A binder for the small subunit of 3-isopropylmalate dehydratase from Oceanobacillus iheyensis faces a mixed surface. Hydrophobic and aromatic side chains lie among charged and serine-containing loops, so the binder must cover nonpolar groups without leaving polar ones deprived of both water and a partner.

Target sequence: MEPLEFHSGKVCPLNRANVDTDQIIPKQFLKRIERTGFGQFLFFHWRFNDDGTERSDFVLNDPDYKGSSILVAGDNFGCGSSREHAPWALADYGFKVIIAPDFADIFYNNALKNGILVIKMDEQQVKSWMQKAVDGLTLDVDLKQQTIQASDGTITSFDITPYQREKLINGWDDIALTLLKEEKIAAYESAN

The starting design is a 63-residue minibinder that meets the target with two helices: DEEEEQRLRARLDVLLAELDEEDEAWRAGRGTEAAHKRREEAINAEIREVFRQLWAIQERRAQ

Backbone model:
């Protein structure tokens, strides 16, 4: 997993609440084994017509948001079934940071395990950034300082646990964290 | 490699079905939240490991 200390990117505003994991990546794609290319399935039914052409009414297809790496979304992002594939699709598409008023707990943890910085932000700030993104918005996200500087010069802070912050900064992967957890459990059981 | 990939794909089918079963049981109100989270974390960890191995096979083929 790549270390993440600082990220500067363009905002794509997805003004929808309750975006679930079936909408993020449909069930029919979960058996695909190609390491790259999960991003082609991201939001598949919202992005594409039945004939495979892009739907013009979906924000990811808008040229103004092409190349965006920061997704700003509505409340309860990542609800529904737990899937490692959802953060894989988001990451492969190019998103490094996701900002929403709240996230489903299991999606939040899975995204962090996959090197996506998920940030809970109050709803008023989320709405403000979605509005500003219409005219072009870049956010500078500094994980060491826990700040977000918008391209209009404003600065906002965000919360993340020290453990999750260190995991992202150091690029620790899922296997390393699992082994550390197992060692701690084994040590506890041996002491008791 | 071809036999190993086939075994890993079959394992993936099993893990995806287990994840669906766990989600259905939880929606039906069976089990505790802590047990549900633990089972989902375990199933997802195995899915991640299966994909890590499948991707290693793909890298060997691409050389």
């Amino acid at each position: 997993m790549e270390p993440l200390e600082f990220h500067s990117g363009k905002v794509c505003p997805l003004n929808r609440a309750n975006v679930d994991t079936d909408q993020i990546i449909p069930k029919q794609f979960l058996k695909r084994i190609e390491r790259t290319g999960f991003g082609q399935f991201l939001f598949f039914h919202w992005r594409f017509n039945d004939d495979g052409t892009e739907r013009s009414d979906f924000v990811l297809n808008d040229p103004d948001y092409k190349g965006s790496s920061i997704l700003v979304a509505g409340d309860n992002f990542g609800c529904g079934s737990s899937r490692e594939h959802a953060p894989w699709a988001l990451a492969d598409y190019g998103f490094k940071v996701i900002i929403a008023p709240d996230f489903a707990d299991i999606f939040y943890n899975n995204a962090l395990k996959n090197g996506i910085l998920v940030i809970k932000m109050d709803e008023q700030q989320v709405k403000s950034w979605m509005q500003k993104a219409v005219d072009g918005l870049t956010l500078d996200v500094d994980l060491k300082q826990q700040t977000i500087q918008a391209s209009d010069g404003t600065i906002t802070s965000f919360d993340i646990t020290p453990y999750q912050r260190e995991k992202l900064i150091n690029g620790w992967d899922d296997i390393a964290l699992t082994l550390l957890k197992e060692e701690k459990i084994a040590a506890y059981e041996s002491a008791n | 490699d071809e036999e190993e990939e086939q075994r890993l794909r079959a394992r993936l089918d099993v893990l995806l079905a287990e994840l669906d079963e766990e989600d259905e049981a939880w929606r039906a109100g069976r089990g505790t939240e802590a047990a549900h989270k633990r089972r989902e974390e375990a199933i997802n960890a195995e899915i991640r490991e299966v994909f890590r191995q499948l991707w290693a096979i793909q890298e060997r083929r691409a050389q």

All structures here are computed models of the complex, and all binding outcomes are predicted from them, not measured.

In the first trial, putting Asp13→Tyr/Asn44→Gln/Phe51→Ser into the binder lowers its predicted affinity. Originally, Asp13 forms a salt bridge with target Lys31, Asn44 hydrogen-bonds to target Ser82, and Phe51 nestles among target Ile33, Phe38, His85 and Trp88. The variant cannot be placed reliably, and no single substitution can be blamed. The starting design stays.

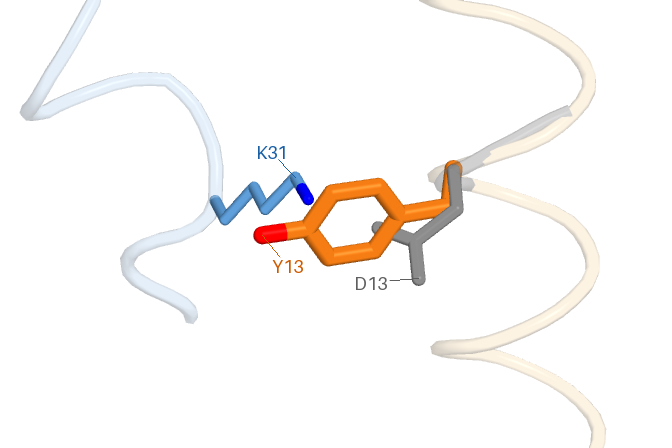
Asp13→Tyr is overlaid on the earlier pose near target Lys31, with the old side chain gray, the new one orange and the target residue blue. Only one of the repeated predictions is pictured each time, with dashes for its possible hydrogen bonds; the text follows the consensus of the predictions, so the two can differ.

With Phe51→His alone, predicted affinity decreases. This helix 2 position keeps a ring, yet the complex becomes uncertain. Histidine is smaller and more polar than phenylalanine, and probably suits the largely nonpolar pocket less well.

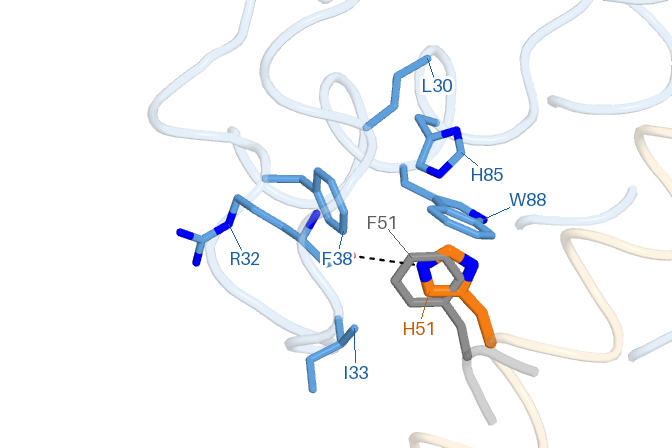
Phe51→His is shown among target Ile33, Phe38, His85 and Trp88.

The Ala45→Thr variant keeps about the same modelled affinity. Neither side chain makes a lasting contact from this helix 2 position, which may explain the indifference. The substitution is not retained.

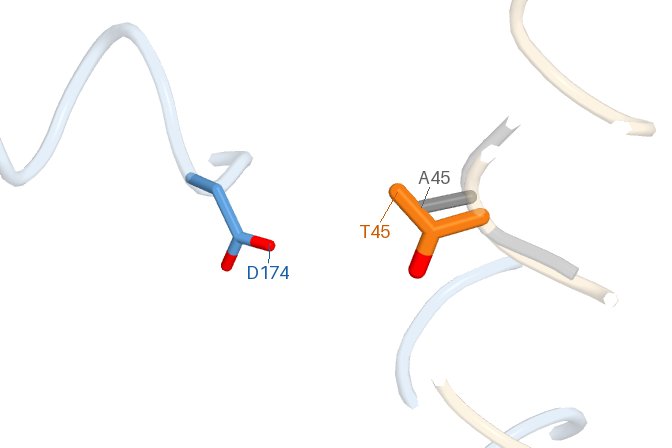
Ala45→Thr is shown with target Asp174.

For binding, Arg48→Tyr is predicted to be detrimental. Arg48, on helix 2, forms salt bridges with target Glu84 and Asp174. Neutral tyrosine cannot offer these acids a countercharge, a plausible reason why the variant finds no clear placement.

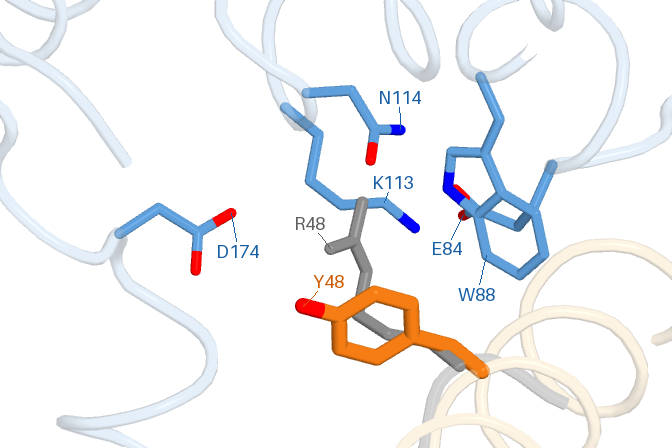
Arg48→Tyr is shown with target Glu84, Trp88 and Asp174.

For Leu54→Lys, the prediction is greatly weakened binding relative to the best design so far, still the starting one. Leu54 on helix 2 rests against target Ile33, whereas the lysine variant has no dependable bound structure. Bringing a charge to this hydrophobic contact is probably costly.

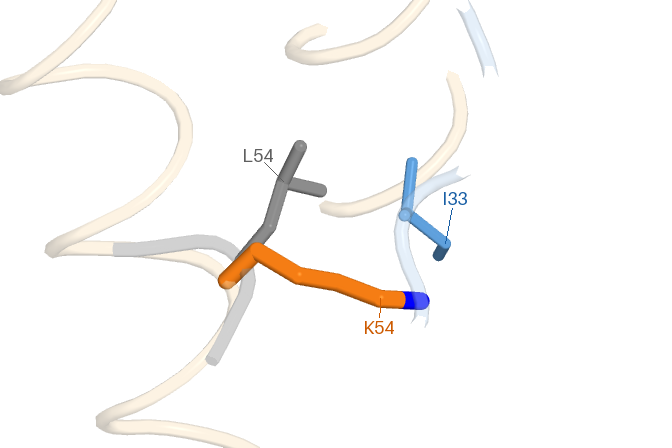
Leu54→Lys is overlaid on the earlier pose beside target Ile33.

One would expect the Gln58→Leu variant to bind more tightly than the starting design. Gln58, late in helix 2, hydrogen-bonds to the backbone of target Ile33 and Arg35, while leucine lies against Ile33. Nonpolar contact seems worth more here than those bonds, even though binder Arg9 loses touch with Ile33 and binder Asp13 keeps only its salt bridge to target Lys31. Leu58 is carried forward.

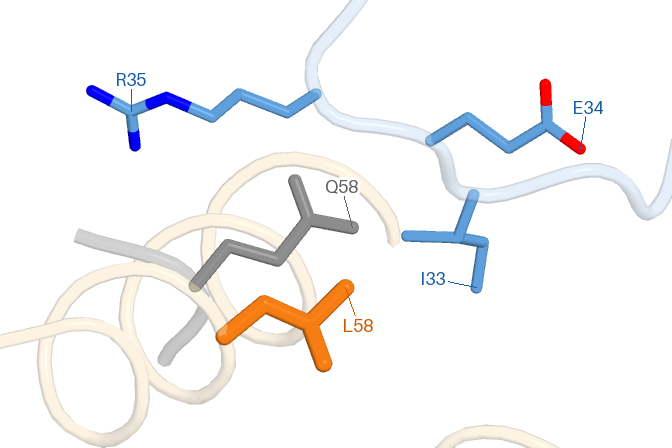
Gln58→Leu is shown with target Ile33, Glu34 and Arg35.

When Leu16→Gly/Leu19→Asp/Leu54→Trp goes into this new binder, computed affinity falls steeply. On helix 1, Leu16 covers target Leu30 and Lys31, and Leu19 meets target Arg83; Leu54 adjoins target Ile33. Glycine removes a side chain and destabilizes helices, aspartate adds charge, and tryptophan adds bulk. Any of these could contribute, and the variant's geometry is unresolved.

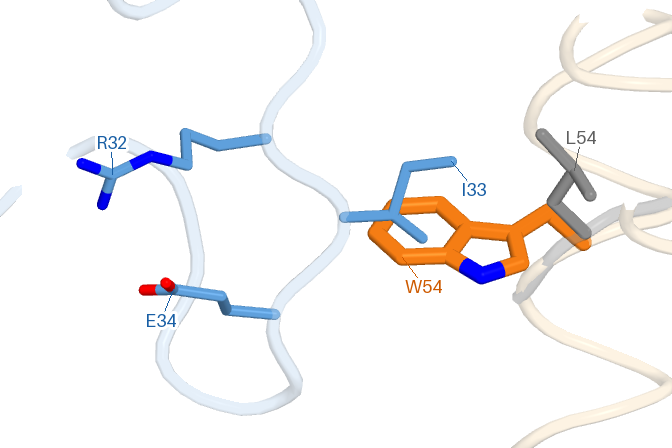
Leu54→Trp is overlaid on the earlier pose near target Arg32, Ile33 and Glu34.

The Phe51→Tyr variant's predicted affinity decreases. Tyrosine hydrogen-bonds to target His85 and the backbone of Leu30 and Arg32, and binder Arg9 and Trp55 regain contacts with target Ile33, but the contact with target Phe38 disappears. Taken with the histidine result, this suggests that the pocket prefers a nonpolar ring: new hydrogen bonds need not repay the cost of removing a hydroxyl from water.

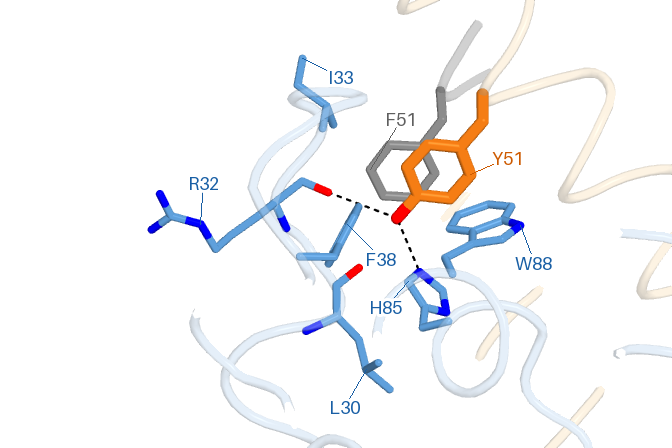
Phe51→Tyr is shown with target Leu30, Arg32, Ile33, Phe38, His85 and Trp88.

The Lys37→Leu variant roughly keeps its modelled affinity. This helix 2 position exchanges a salt bridge with target Asp105 for nonpolar contact with target Ile106, while binder Trp55 settles against target Ile33. Gains and losses apparently balance, and Lys37 stays.

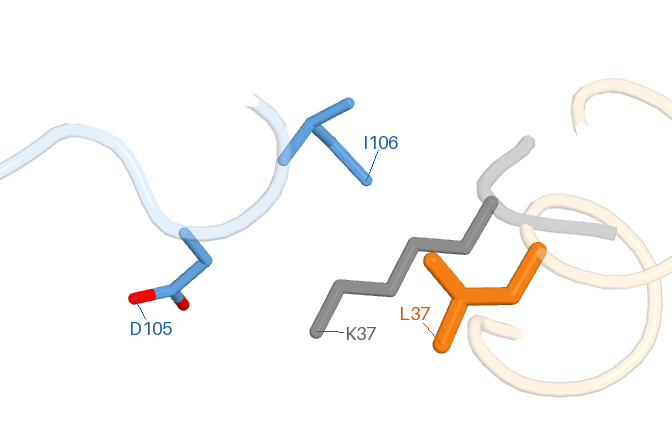
Lys37→Leu is shown with target Asp105 and Ile106.

Asp13→Trp is predicted to be highly detrimental to binding. A bulky neutral ring cannot preserve the salt bridge from helix 1 to target Lys31, and no trustworthy arrangement emerges. Lost charge or added bulk may be responsible, and either would fit the earlier variant containing Tyr13.

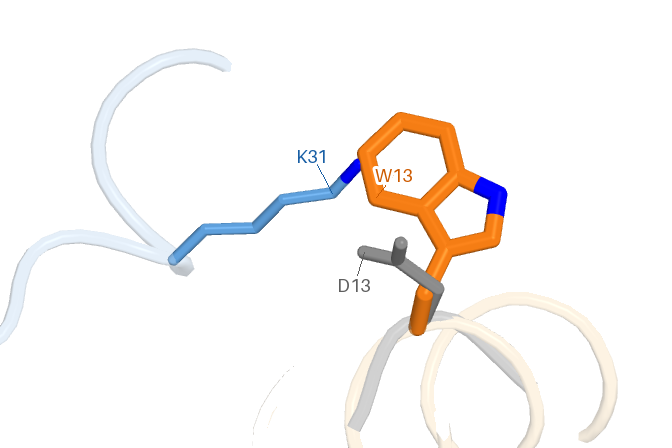
Asp13→Trp is overlaid on the earlier pose beside target Lys31.

For Trp55→Arg, the prediction is greatly improved binding relative to the best design so far. In that design, Trp55 on helix 2 has no persistent partner. Arginine only grazes target Ile33, and binder Asp20 loses its salt bridge to target Lys27, so the contacts do not explain the gain. Arg55 is carried forward with Leu58.

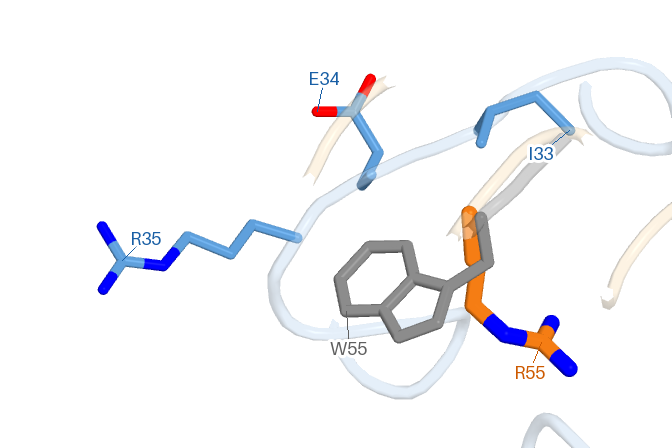
Trp55→Arg is shown with target Ile33, Glu34 and Arg35.

One would expect the Leu19→Thr variant to bind more weakly than this design. Both side chains lean on target Arg83, but binder Glu40 gains a hydrogen bond to target Ser82 and loses contact with target Ile106. The cause is unclear from these small shifts, and Leu19 stays.

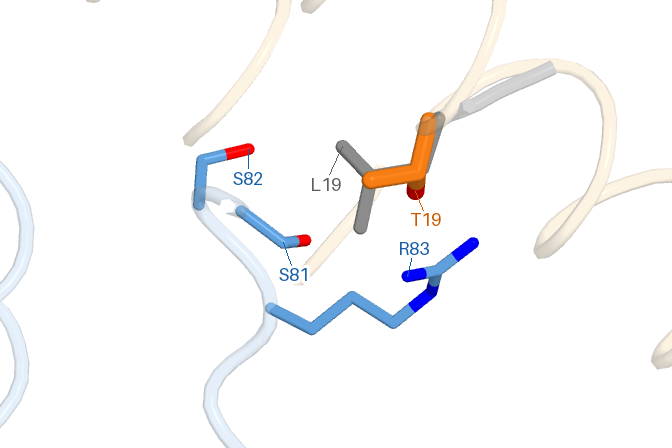
Leu19→Thr is shown with target Ser81, Ser82 and Arg83.

When Leu19→Thr/Glu40→Ala/Arg55→Trp goes into the binder, predicted affinity rises. Thr19 still meets target Arg83. On helix 2, Ala40 only brushes target Ser82 and Ile106, against which glutamate had rested, and the restored Trp55 lies along target Ile33, Glu34 and Arg35. Binder Asp20 recovers its salt bridge to target Lys27, binder His36 reaches Ile106, and binder Asn44 leaves target Glu84.

Thr19 alone was unfavorable, and Trp55 reverses a large gain, so the effects may depend on context. Ala40 is never tested alone and cannot be assigned the credit. All three substitutions are kept.

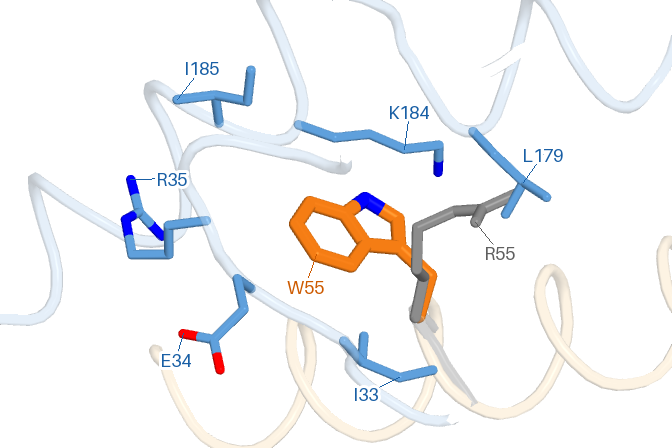
Arg55→Trp is shown near target Ile33, Glu34 and Arg35, with the old binder overlaid on the new pose.

The Leu12→Phe/Asp23→Asn/Arg48→Met variant's computed affinity decreases sharply. Beforehand, Leu12 contacts target Lys31, Asp23 hydrogen-bonds to target Ser81 and Ser82, and Arg48 pairs with target Glu84 while lying against Trp88. Removing the charges could matter, as could enlarging residue 12, but the uncertain complex cannot separate these effects.

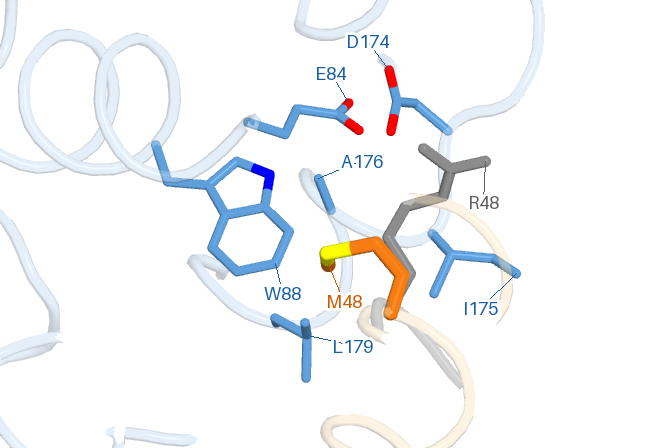
Arg48→Met is overlaid on the earlier pose near target Glu84, Trp88 and Asp174.

The Asp23→His variant loses a great deal of predicted affinity. From helix 1, histidine touches target Gly80 and Ser81 but makes none of aspartate's hydrogen bonds to Ser81 and Ser82. Binder Leu12, Thr19 and Lys37 also lose contacts, although Arg9 and Asn44 gain some. A compact carboxylate seems better matched to this loop's hydroxyl and backbone donors.

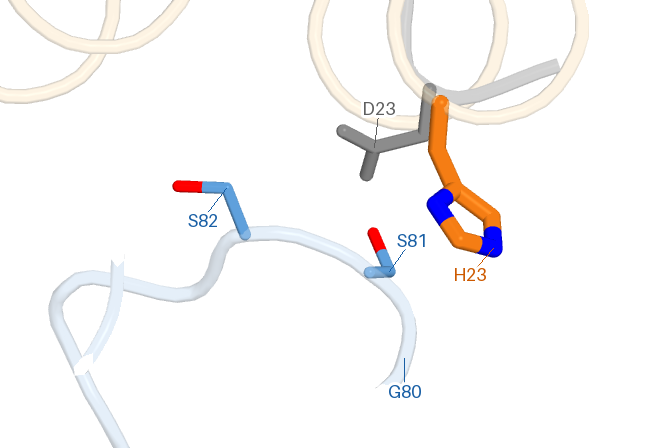
Asp23→His is shown with target Gly80, Ser81 and Ser82.

The best design overall carries Leu19→Thr/Glu40→Ala/Gln58→Leu. Its interface is modelled with confidence, and it is predicted to bind far better than the starting design.

Final sequence: DEEEEQRLRARLDVLLAETDEEDEAWRAGRGTEAAHKRRAEAINAEIREVFRQLWAILERRAQ

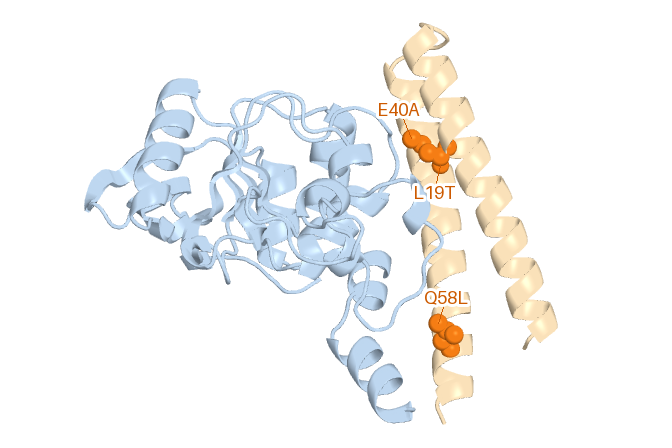
The final complex shows the target in pale blue and the binder in pale orange, with the substituted side chains Thr19, Ala40 and Leu58 as orange spheres.

The predictions favor a binder that surrounds target Ile33 with nonpolar side chains: phenylalanine at position 51, reaching target Phe38, His85 and Trp88, and leucines at 54 and 58. Around this core they favor matched polar partners, with Asp13 facing target Lys31, Asp23 facing the serine loop and Arg48 facing target Glu84. Binder positions 37 and 45 tolerate the substitutions tried, while 19, 40 and 55 are best judged together. The changes to avoid are a polar ring at 51, lysine at 54, and aromatic replacements for the charged residues at 13, 23 and 48.